Side-chain substitutions in a minibinder against Acinetobacter LprI

The target was the lysozyme inhibitor LprI N-terminal domain-containing protein from Acinetobacter.

Target sequence: MIYRFTLTLCSIVLSSGLSTQSFAEPSTQKLTQEQYDQCIQTYTDQVNETKHILDEAHSTITAIEQHQAFCSRLDAYQAIARISIENLELNTANMMLMIANNFLDRQKQSIEQSGMTLERFCSIKK

Starting binder: MKKKKTKEEKEKEVDELLKELKEVIKENPDDPKKQKILEKNYKEVKEFKKENPNKLKMIIFILKELIELFRP

The predicted pose of the binder on its target:
Amino acid sequence: MIYRFTLTLCSIVLSSGLSTQSFAEPSTQKLTQEQYDQCIQTYTDQVNETKHILDEAHSTITAIEQHQAFCSRLDAYQAIARISIENLELNTANMMLMIANNFLDRQKQSIEQSGMTLERFCSIKK
Amino acid sequence: MKKKKTKEEKEKEVDELLKELKEVIKENPDDPKKQKILEKNYKEVKEFKKENPNKLKMIIFILKELIELFRP
């Protein structure tokens, strides 16, 4: 499965990174409430798109597709955590950060029990 | 009809998930800090739904995640 690169406001950091490498520090994104809600909706939609592959058993689905879906899900929760911690004053941000961190912590523990790290599992894919 | 059906289905799912989250809160009586966090989140989701009735998909996501996070 190939996940679409989104061109929404949530992806501005990626676009900026492509345009100017001299500002390669992690950006702090201060969003309006409506912008934040839109970004959260985009990332939760990304999580929901992985459910067909990861949470259901209809199985012409390959190990490569499962790996890609898992890393897409991970990336969505990481994005939720990042924009939430950068905008903690907004409605739902504290709750979304708690949700995202719990997922990430659980996946880190699960992967580390197998002797791997999340960074290696999703980043080594070169 | 078409719009009402879609919204009505999601509203029913939200109502069911709110009920389930309330049950999860009752199932965690031994941890007052955890119960306080859950009650705060329950209230926050209800207020968010009231202020944002068109964001039912996001509300459903949040409720499912909260239930999973605190399910015994």
């Amino acid at each position: 499965m190939i996940y679409r690169f989104t061109l929404t406001l949530c992806s501005i950091v990626l676009s900026s990174g492509l345009s100017t490498q001299s500002f390669a520090e992690p950006s702090t994104q201060k969003l309006t409430q409506e912008q934040y809600d839109q970004c959260i909706q985009t990332y939760t939609d990304q999580v929901n798109e992985t459910k067909h592959i990861l949470d259901e058993a209809h199985s012409t689905i390959t190990a490569i597709e499962q790996h890609q879906a898992f890393c897409s899900r991970l990336d969505a929760y990481q994005a939720i955590a990042r924009i939430s911690i950068e905008n903690l004053e907004l409605n739902t941000a504290n709750m979304m950060l708690m949700i995202a961190n719990n997922f990430l912590d659980r996946q880190k523990q699960s992967i580390e029990q197998s002797g791997m790290t999340l960074e290696r599992f999703c980043s080594i894919k070169k | 009809m078409k719009k009402k059906k879609t919204k009505e289905e999601k509203e029913k799912e939200v109502d069911e998930l709110l009920k389930e989250l309330k049950e999860v809160i009752k199932e965690n009586p031994d941890d007052p800090k955890k119960q306080k966090i859950l009650e705060k989140n329950y209230k926050e989701v209800k207020e968010f739904k009231k202020e944002n009735p068109n964001k039912l998909k996001m509300i459903i996501f949040i409720l499912k995640e909260l239930i999973e996070l605190f399910r015994p």

All structures and effects on binding here were computed, not measured, and may be mistaken.

1. The first mutant put N41F+E68K into the starting binder, our initial template. N41, on helix 2, lay against target M95, while E68, on helix 3, grazed target R106. The mutant ranked about the same, so the template stayed. F41 reached target M95 and M98, K68 had no steady partner, and binder E44 came off M95, so gains and losses may have cancelled.

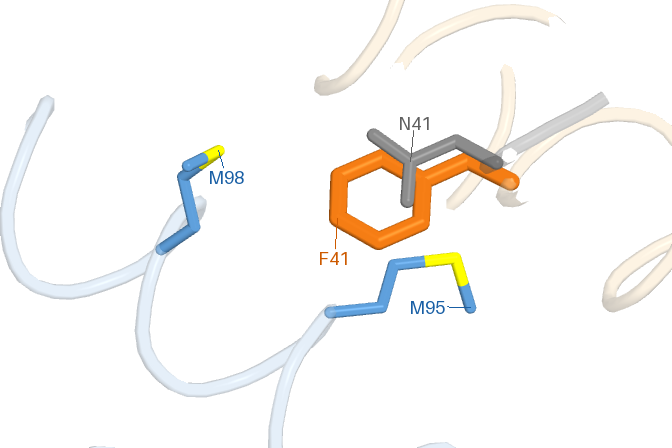
N41F beside target M95 and M98, with the old side chain gray, the new one orange and target residues blue. The close-ups each come from a single predicted structure, whose polar contacts are dashed; only those that persist from model to model count as bonds in the text.

2. Next came I37K+E44F+K55T. On helix 2, I37 brushed target M98, and E44 touched target M95 and hydrogen-bonded to the T92 backbone; loop residue K55 formed salt bridges with target E34 and D37. Predicted affinity was far lower. No reliable binding pose emerged. Removing the polar links could have been responsible, as could the new charge at binder position 37.

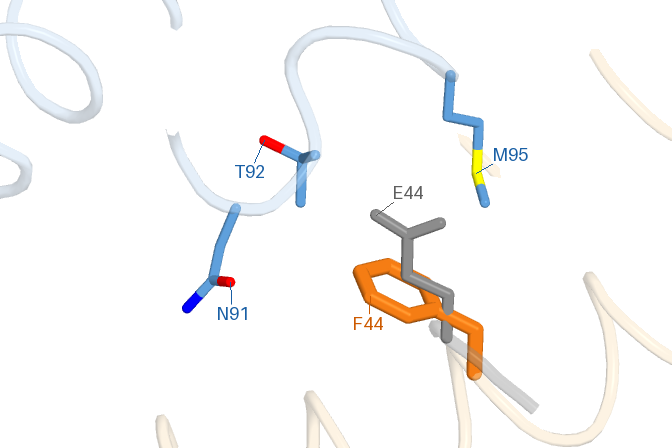
E44F with target N91, T92 and M95.

3. In N41F+E44Q+M58I, the two helix 2 residues touching target M95 changed along with M58, which rested on target I40 from helix 3. This mutant ranked higher and became the template. F41 covered target M95 and M98, Q44 hydrogen-bonded to target N94 in place of T92, and I58 met target D37 and I40. Binder I62 gained target T92, though binder E65 and L66 lost some packing. Broader nonpolar coverage and the new hydrogen bond may both have helped, but no substitution was isolated.

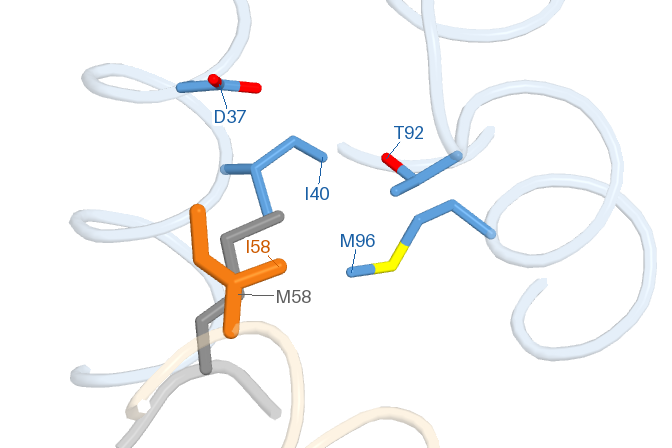
M58I among target D37, I40, T92 and M96.

4. K5M+L69I paired a loop lysine that had no steady target contact with a helix 3 leucine lying on target M98 and N102. The result was a better predicted binder, and both substitutions entered the template. M5 found no partner, while I69 kept the leucine's contacts and added target I99. Isoleucine's branching may have suited this largely nonpolar patch, although a contribution from M5 could not be excluded.

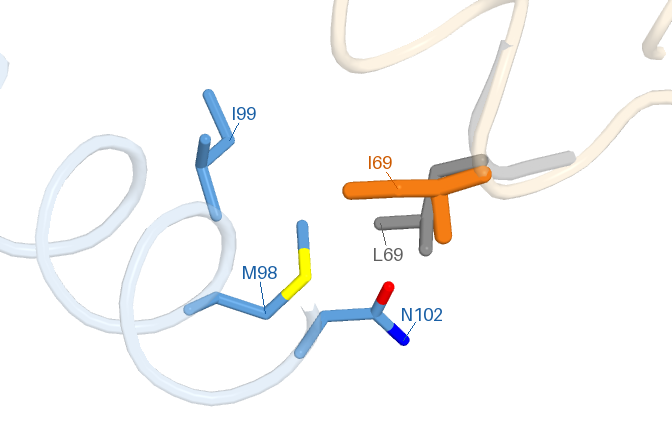
L69I next to target M98, I99 and N102.

5. V14A+I62L altered V14, off the interface on helix 1, and I62, which sat on helix 3 against target T92, M95 and M96. Predicted affinity hardly moved, and the template was kept. A14 stayed clear of the target and L62 met the same residues, suggesting that either isomer could fill this space.

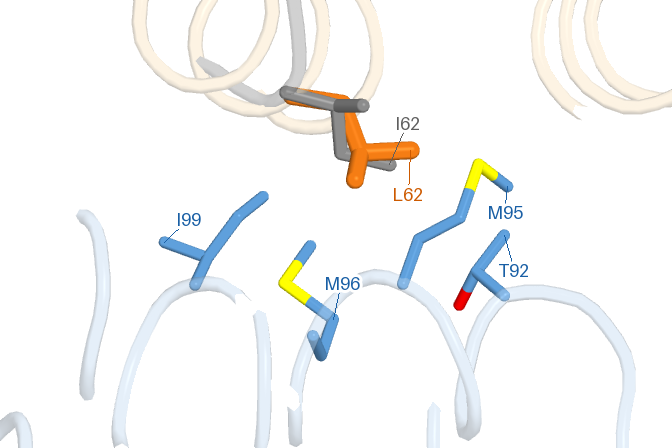
I62L with target T92, M95, M96 and I99.

6. In K2S+E51F, the loop residue K2 had touched target H52 and formed a salt bridge with E56, while E51 on helix 2 had skimmed target N91. The mutant ranked level with the template and was not adopted. Neither new residue held a target contact, so that salt bridge was probably worth little.

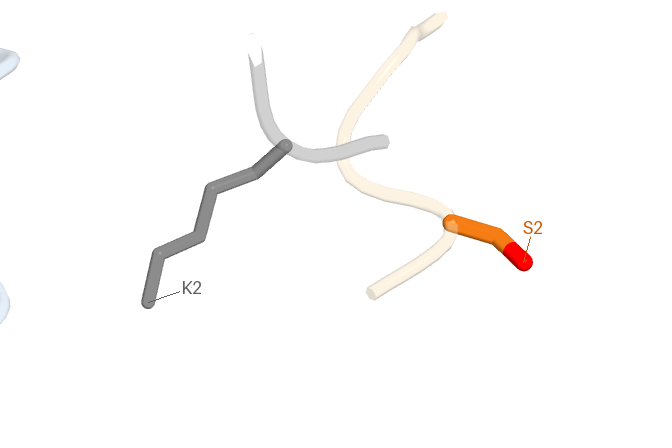
K2S, with the old binder laid onto the new pose and no target residue near enough to draw.

7. F41Y+E51L changed the ring over target M95 and M98 and the glutamate near target N91. It was an equally good predicted binder, near enough, and the template stood. Y41 covered both methionines, while L51 engaged nothing steadily. The site apparently accepted an aromatic ring with or without a hydroxyl.

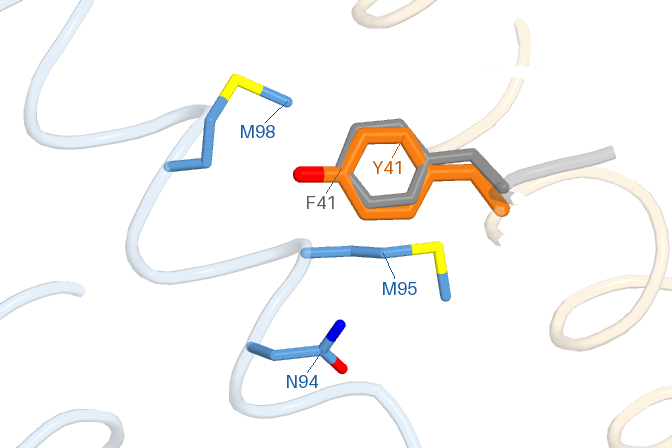
F41Y near target N94, M95 and M98.

8. E11D+V45I+I62L involved all three helices. Binder E11 had no stable partner, V45 leaned on target M95, and I62 on target T92, M95 and M96. The ranking was essentially unchanged, as was the template. D11 remained off the interface, and I45 and L62 kept their predecessors' partners, as might be expected of such similar side chains.

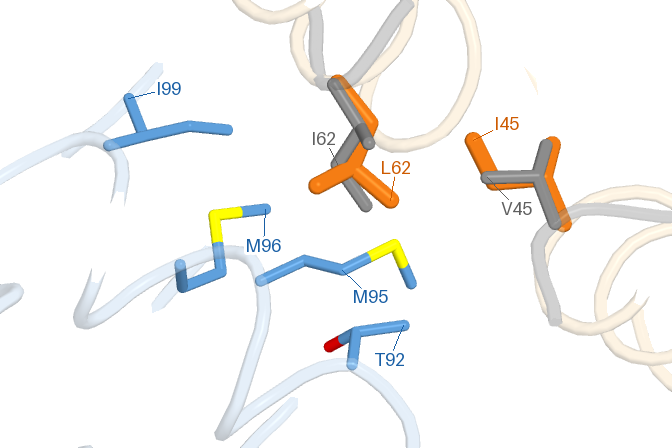
I62L and V45I with target T92, M95, M96 and I99.

9. K7P+I62L+E65N combined the same leucine swap with changes to K7, outside the interface on helix 1, and E65 on helix 3, which hydrogen-bonded to target Y77 and touched I99. Predicted affinity held about steady, and nothing was carried forward. N65 retained target I99 but lost the hydrogen bond, L62 packed as before, and binder K64 approached the like-charged target K51. The bond to Y77 therefore seemed dispensable.

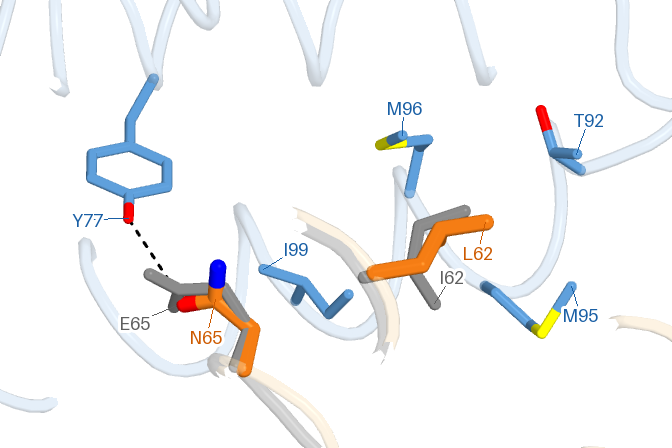
I62L and E65N alongside target Y77, T92, M95, M96 and I99.

10. F61L+L66V lay wholly on helix 3, where F61 nestled among target T44, V47, Y77 and M96, and L66 touched target I99. This mutant ranked far lower. It could not be placed on the target with confidence. Both side chains had stayed hydrophobic but shrunk, which plausibly left the middle of the interface underfilled.

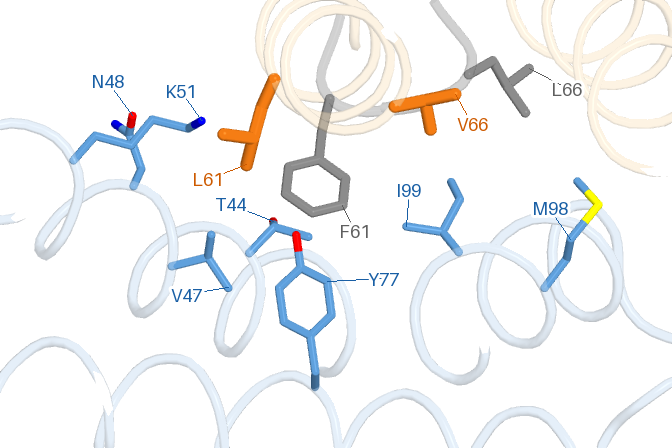
F61L and L66V with target residues including T44, V47, Y77 and I99.

11. Q44S+L66I+I69M replaced the glutamine bonded to target N94, the leucine on target I99, and the isoleucine spanning target M98, I99 and N102. It proved a much poorer predicted binder. M69 kept those partners, but S44 lost the hydrogen bond and I66 only grazed I99. Binder I58 and F70 also slipped off target Q41 and M98, respectively. Serine was probably too short to reach N94, and several small losses may have added up.

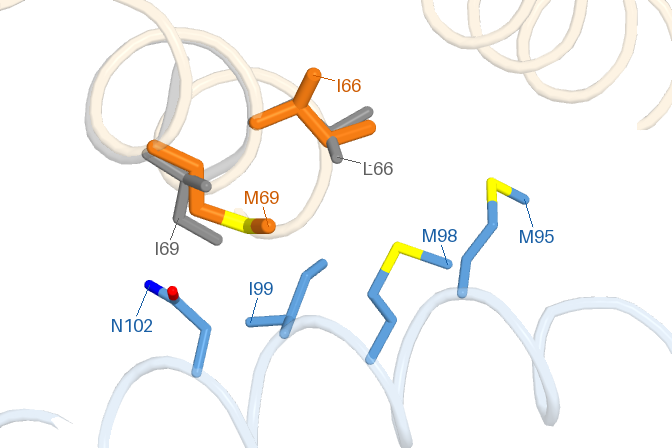
I69M and L66I beside target M95, M98, I99 and N102.

12. F41L+F61S+L66W changed the ring on target M95 and M98, the ring among target T44, V47, Y77 and M96, and the leucine beside target I99. Predicted affinity fell far below the template's. With no dependable pose, the cause was uncertain, but serine could hardly have filled the space of F61, and tryptophan may have crowded its own site.

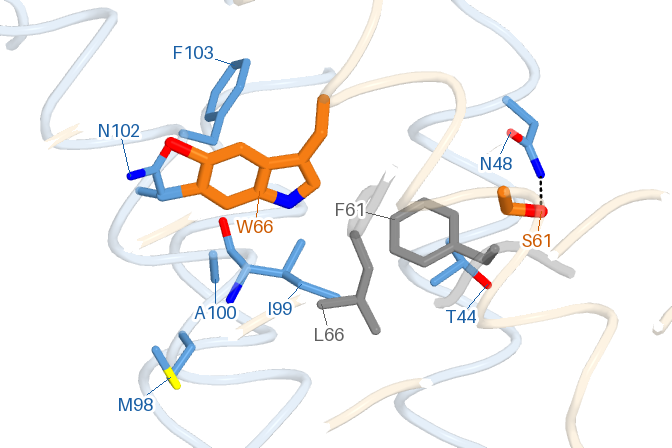
F61S and L66W with target residues including T44, N48, I99 and F103.

13. L38V+F41N+E51K was confined to helix 2: L38 had no lasting target contact, F41 covered target M95 and M98, and E51 brushed target N91. The mutant ranked lower. N41 scarcely reached the methionines, the other new residues had no steady partners, and binder K64 neared target K51. Losing the ring was a plausible cost, though adding it had brought no net gain in the first mutant, so the other substitutions may have mattered.

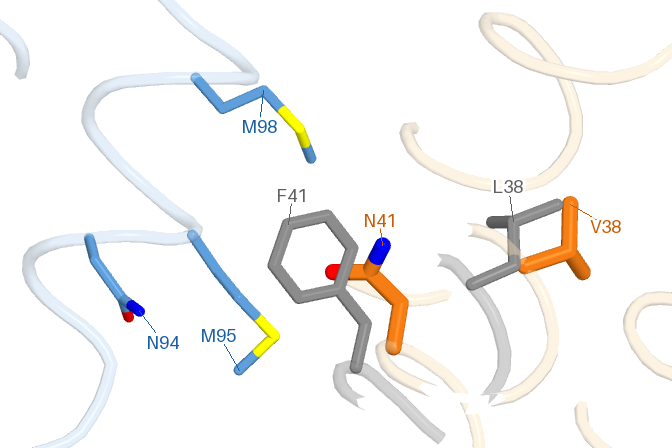
F41N and L38V near target N94, M95 and M98.

14. K55R+K57R+F61M exchanged the loop and helix 3 lysines, salt-bridged to target D37 and D45 respectively, and the ring beside target V47 and Y77. A far poorer predicted binder resulted, with no trustworthy pose. Since arginine preserved both charges, suspicion fell on the loss of the rigid ring, although the bulkier arginines were never tested separately.

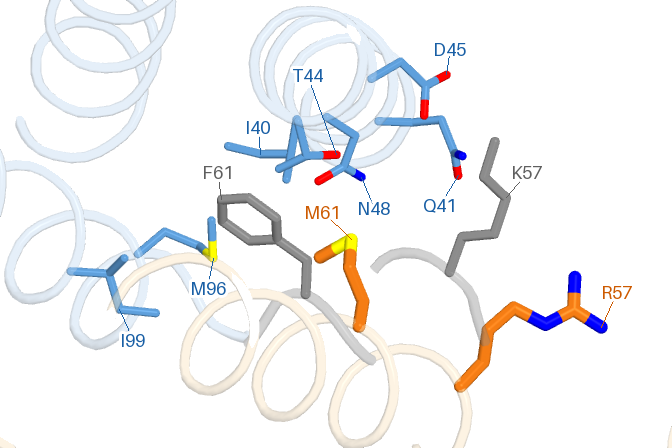
F61M and K57R with target residues including Q41, T44, D45 and M96.

15. I58M+F61P altered successive turns of helix 3, where I58 lay on target D37, I40 and Q41, and F61 on target T44, V47, Y77 and M96. Predicted affinity was much lower, and the binder's placement was uncertain. Proline removed the ring and, lacking a backbone amide hydrogen, may also have disrupted the helix. Methionine at 58 had allowed a bound pose in the starting design, making it the less likely cause.

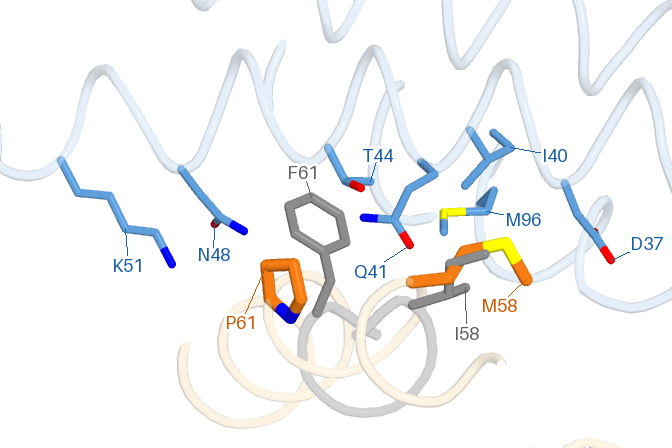
F61P and I58M, laid onto the template's pose, with target residues including D37, I40, T44 and M96.

16. F48M+F70H replaced two other phenylalanines: F48 on helix 2, against target N91 and T92, and F70 on helix 3, against target M98. The mutant ranked far below the template. M48 kept only T92, H70 made just glancing contact with M98, and binder Q44 lost its hydrogen bond to target N94. A broad nonpolar ring seemed important at one or both positions.

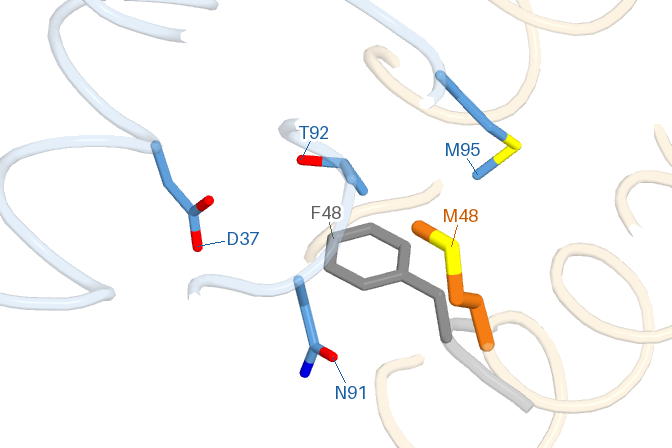
F48M among target D37, N91, T92 and M95.

17. K2L+Q44M+I62V changed the lysine by target H52 and E56, the glutamine bonded to target N94, and the isoleucine on target T92, M95 and M96. Predicted affinity was lower. L2 and M44 merely skimmed the target, V62 traded target T92 for I99, binder I58 left target D37, and binder K64 approached target K51. Methionine's inability to replace the amide's hydrogen bond may have contributed, along with the smaller valine.

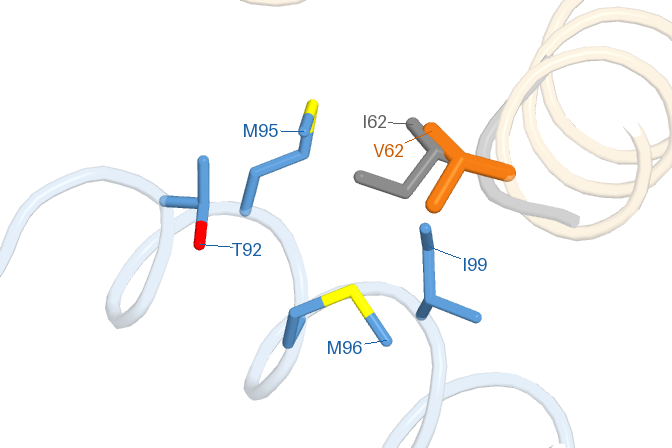
I62V with target T92, M95, M96 and I99.

The best design overall was the fourth mutant, which carried K5M+N41F+E44Q+M58I+L69I. It ranked higher than the start, and its interface was predicted with confidence.

Final binder: MKKKMTKEEKEKEVDELLKELKEVIKENPDDPKKQKILEKFYKQVKEFKKENPNKLKIIIFILKELIEIFRP

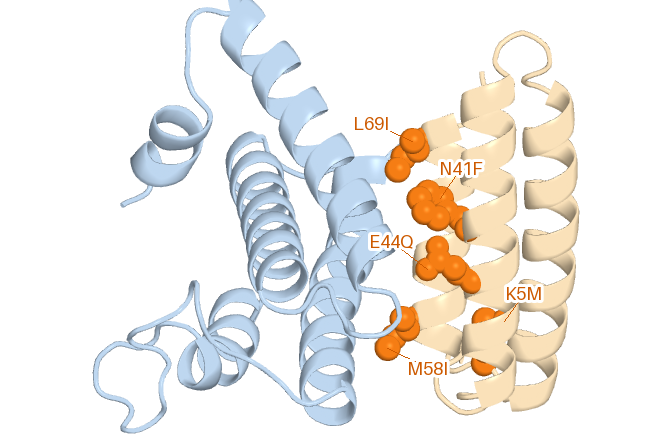
The final complex, with the target pale blue, the binder pale orange and side chains that differ from the start as orange spheres.

So what did this target want? Every mutant combined substitutions, so the lessons for single positions remained inferences. The predictions favored a hydrophobic face on binder helix 3: phenylalanine at 61 against target T44, V47, Y77 and M96, isoleucine at 58 and 69, isoleucine or leucine at 62, leucine at 66 and phenylalanine at 70. On helix 2, they favored phenylalanine or tyrosine at 41 over target M95 and M98, valine or isoleucine at 45, phenylalanine at 48, and glutamine at 44 to reach target N94. Binder K55 and K57 supplied positive charge opposite target D37 and D45, whereas the polar links from binder K2 and E65 appeared optional.

The main thing to avoid was replacing binder F61, since every mutant that did so lost a reliable pose. The predictions also went against combinations that removed the Q44 hydrogen bond, replaced L66, or gave up the F48 and F70 rings together.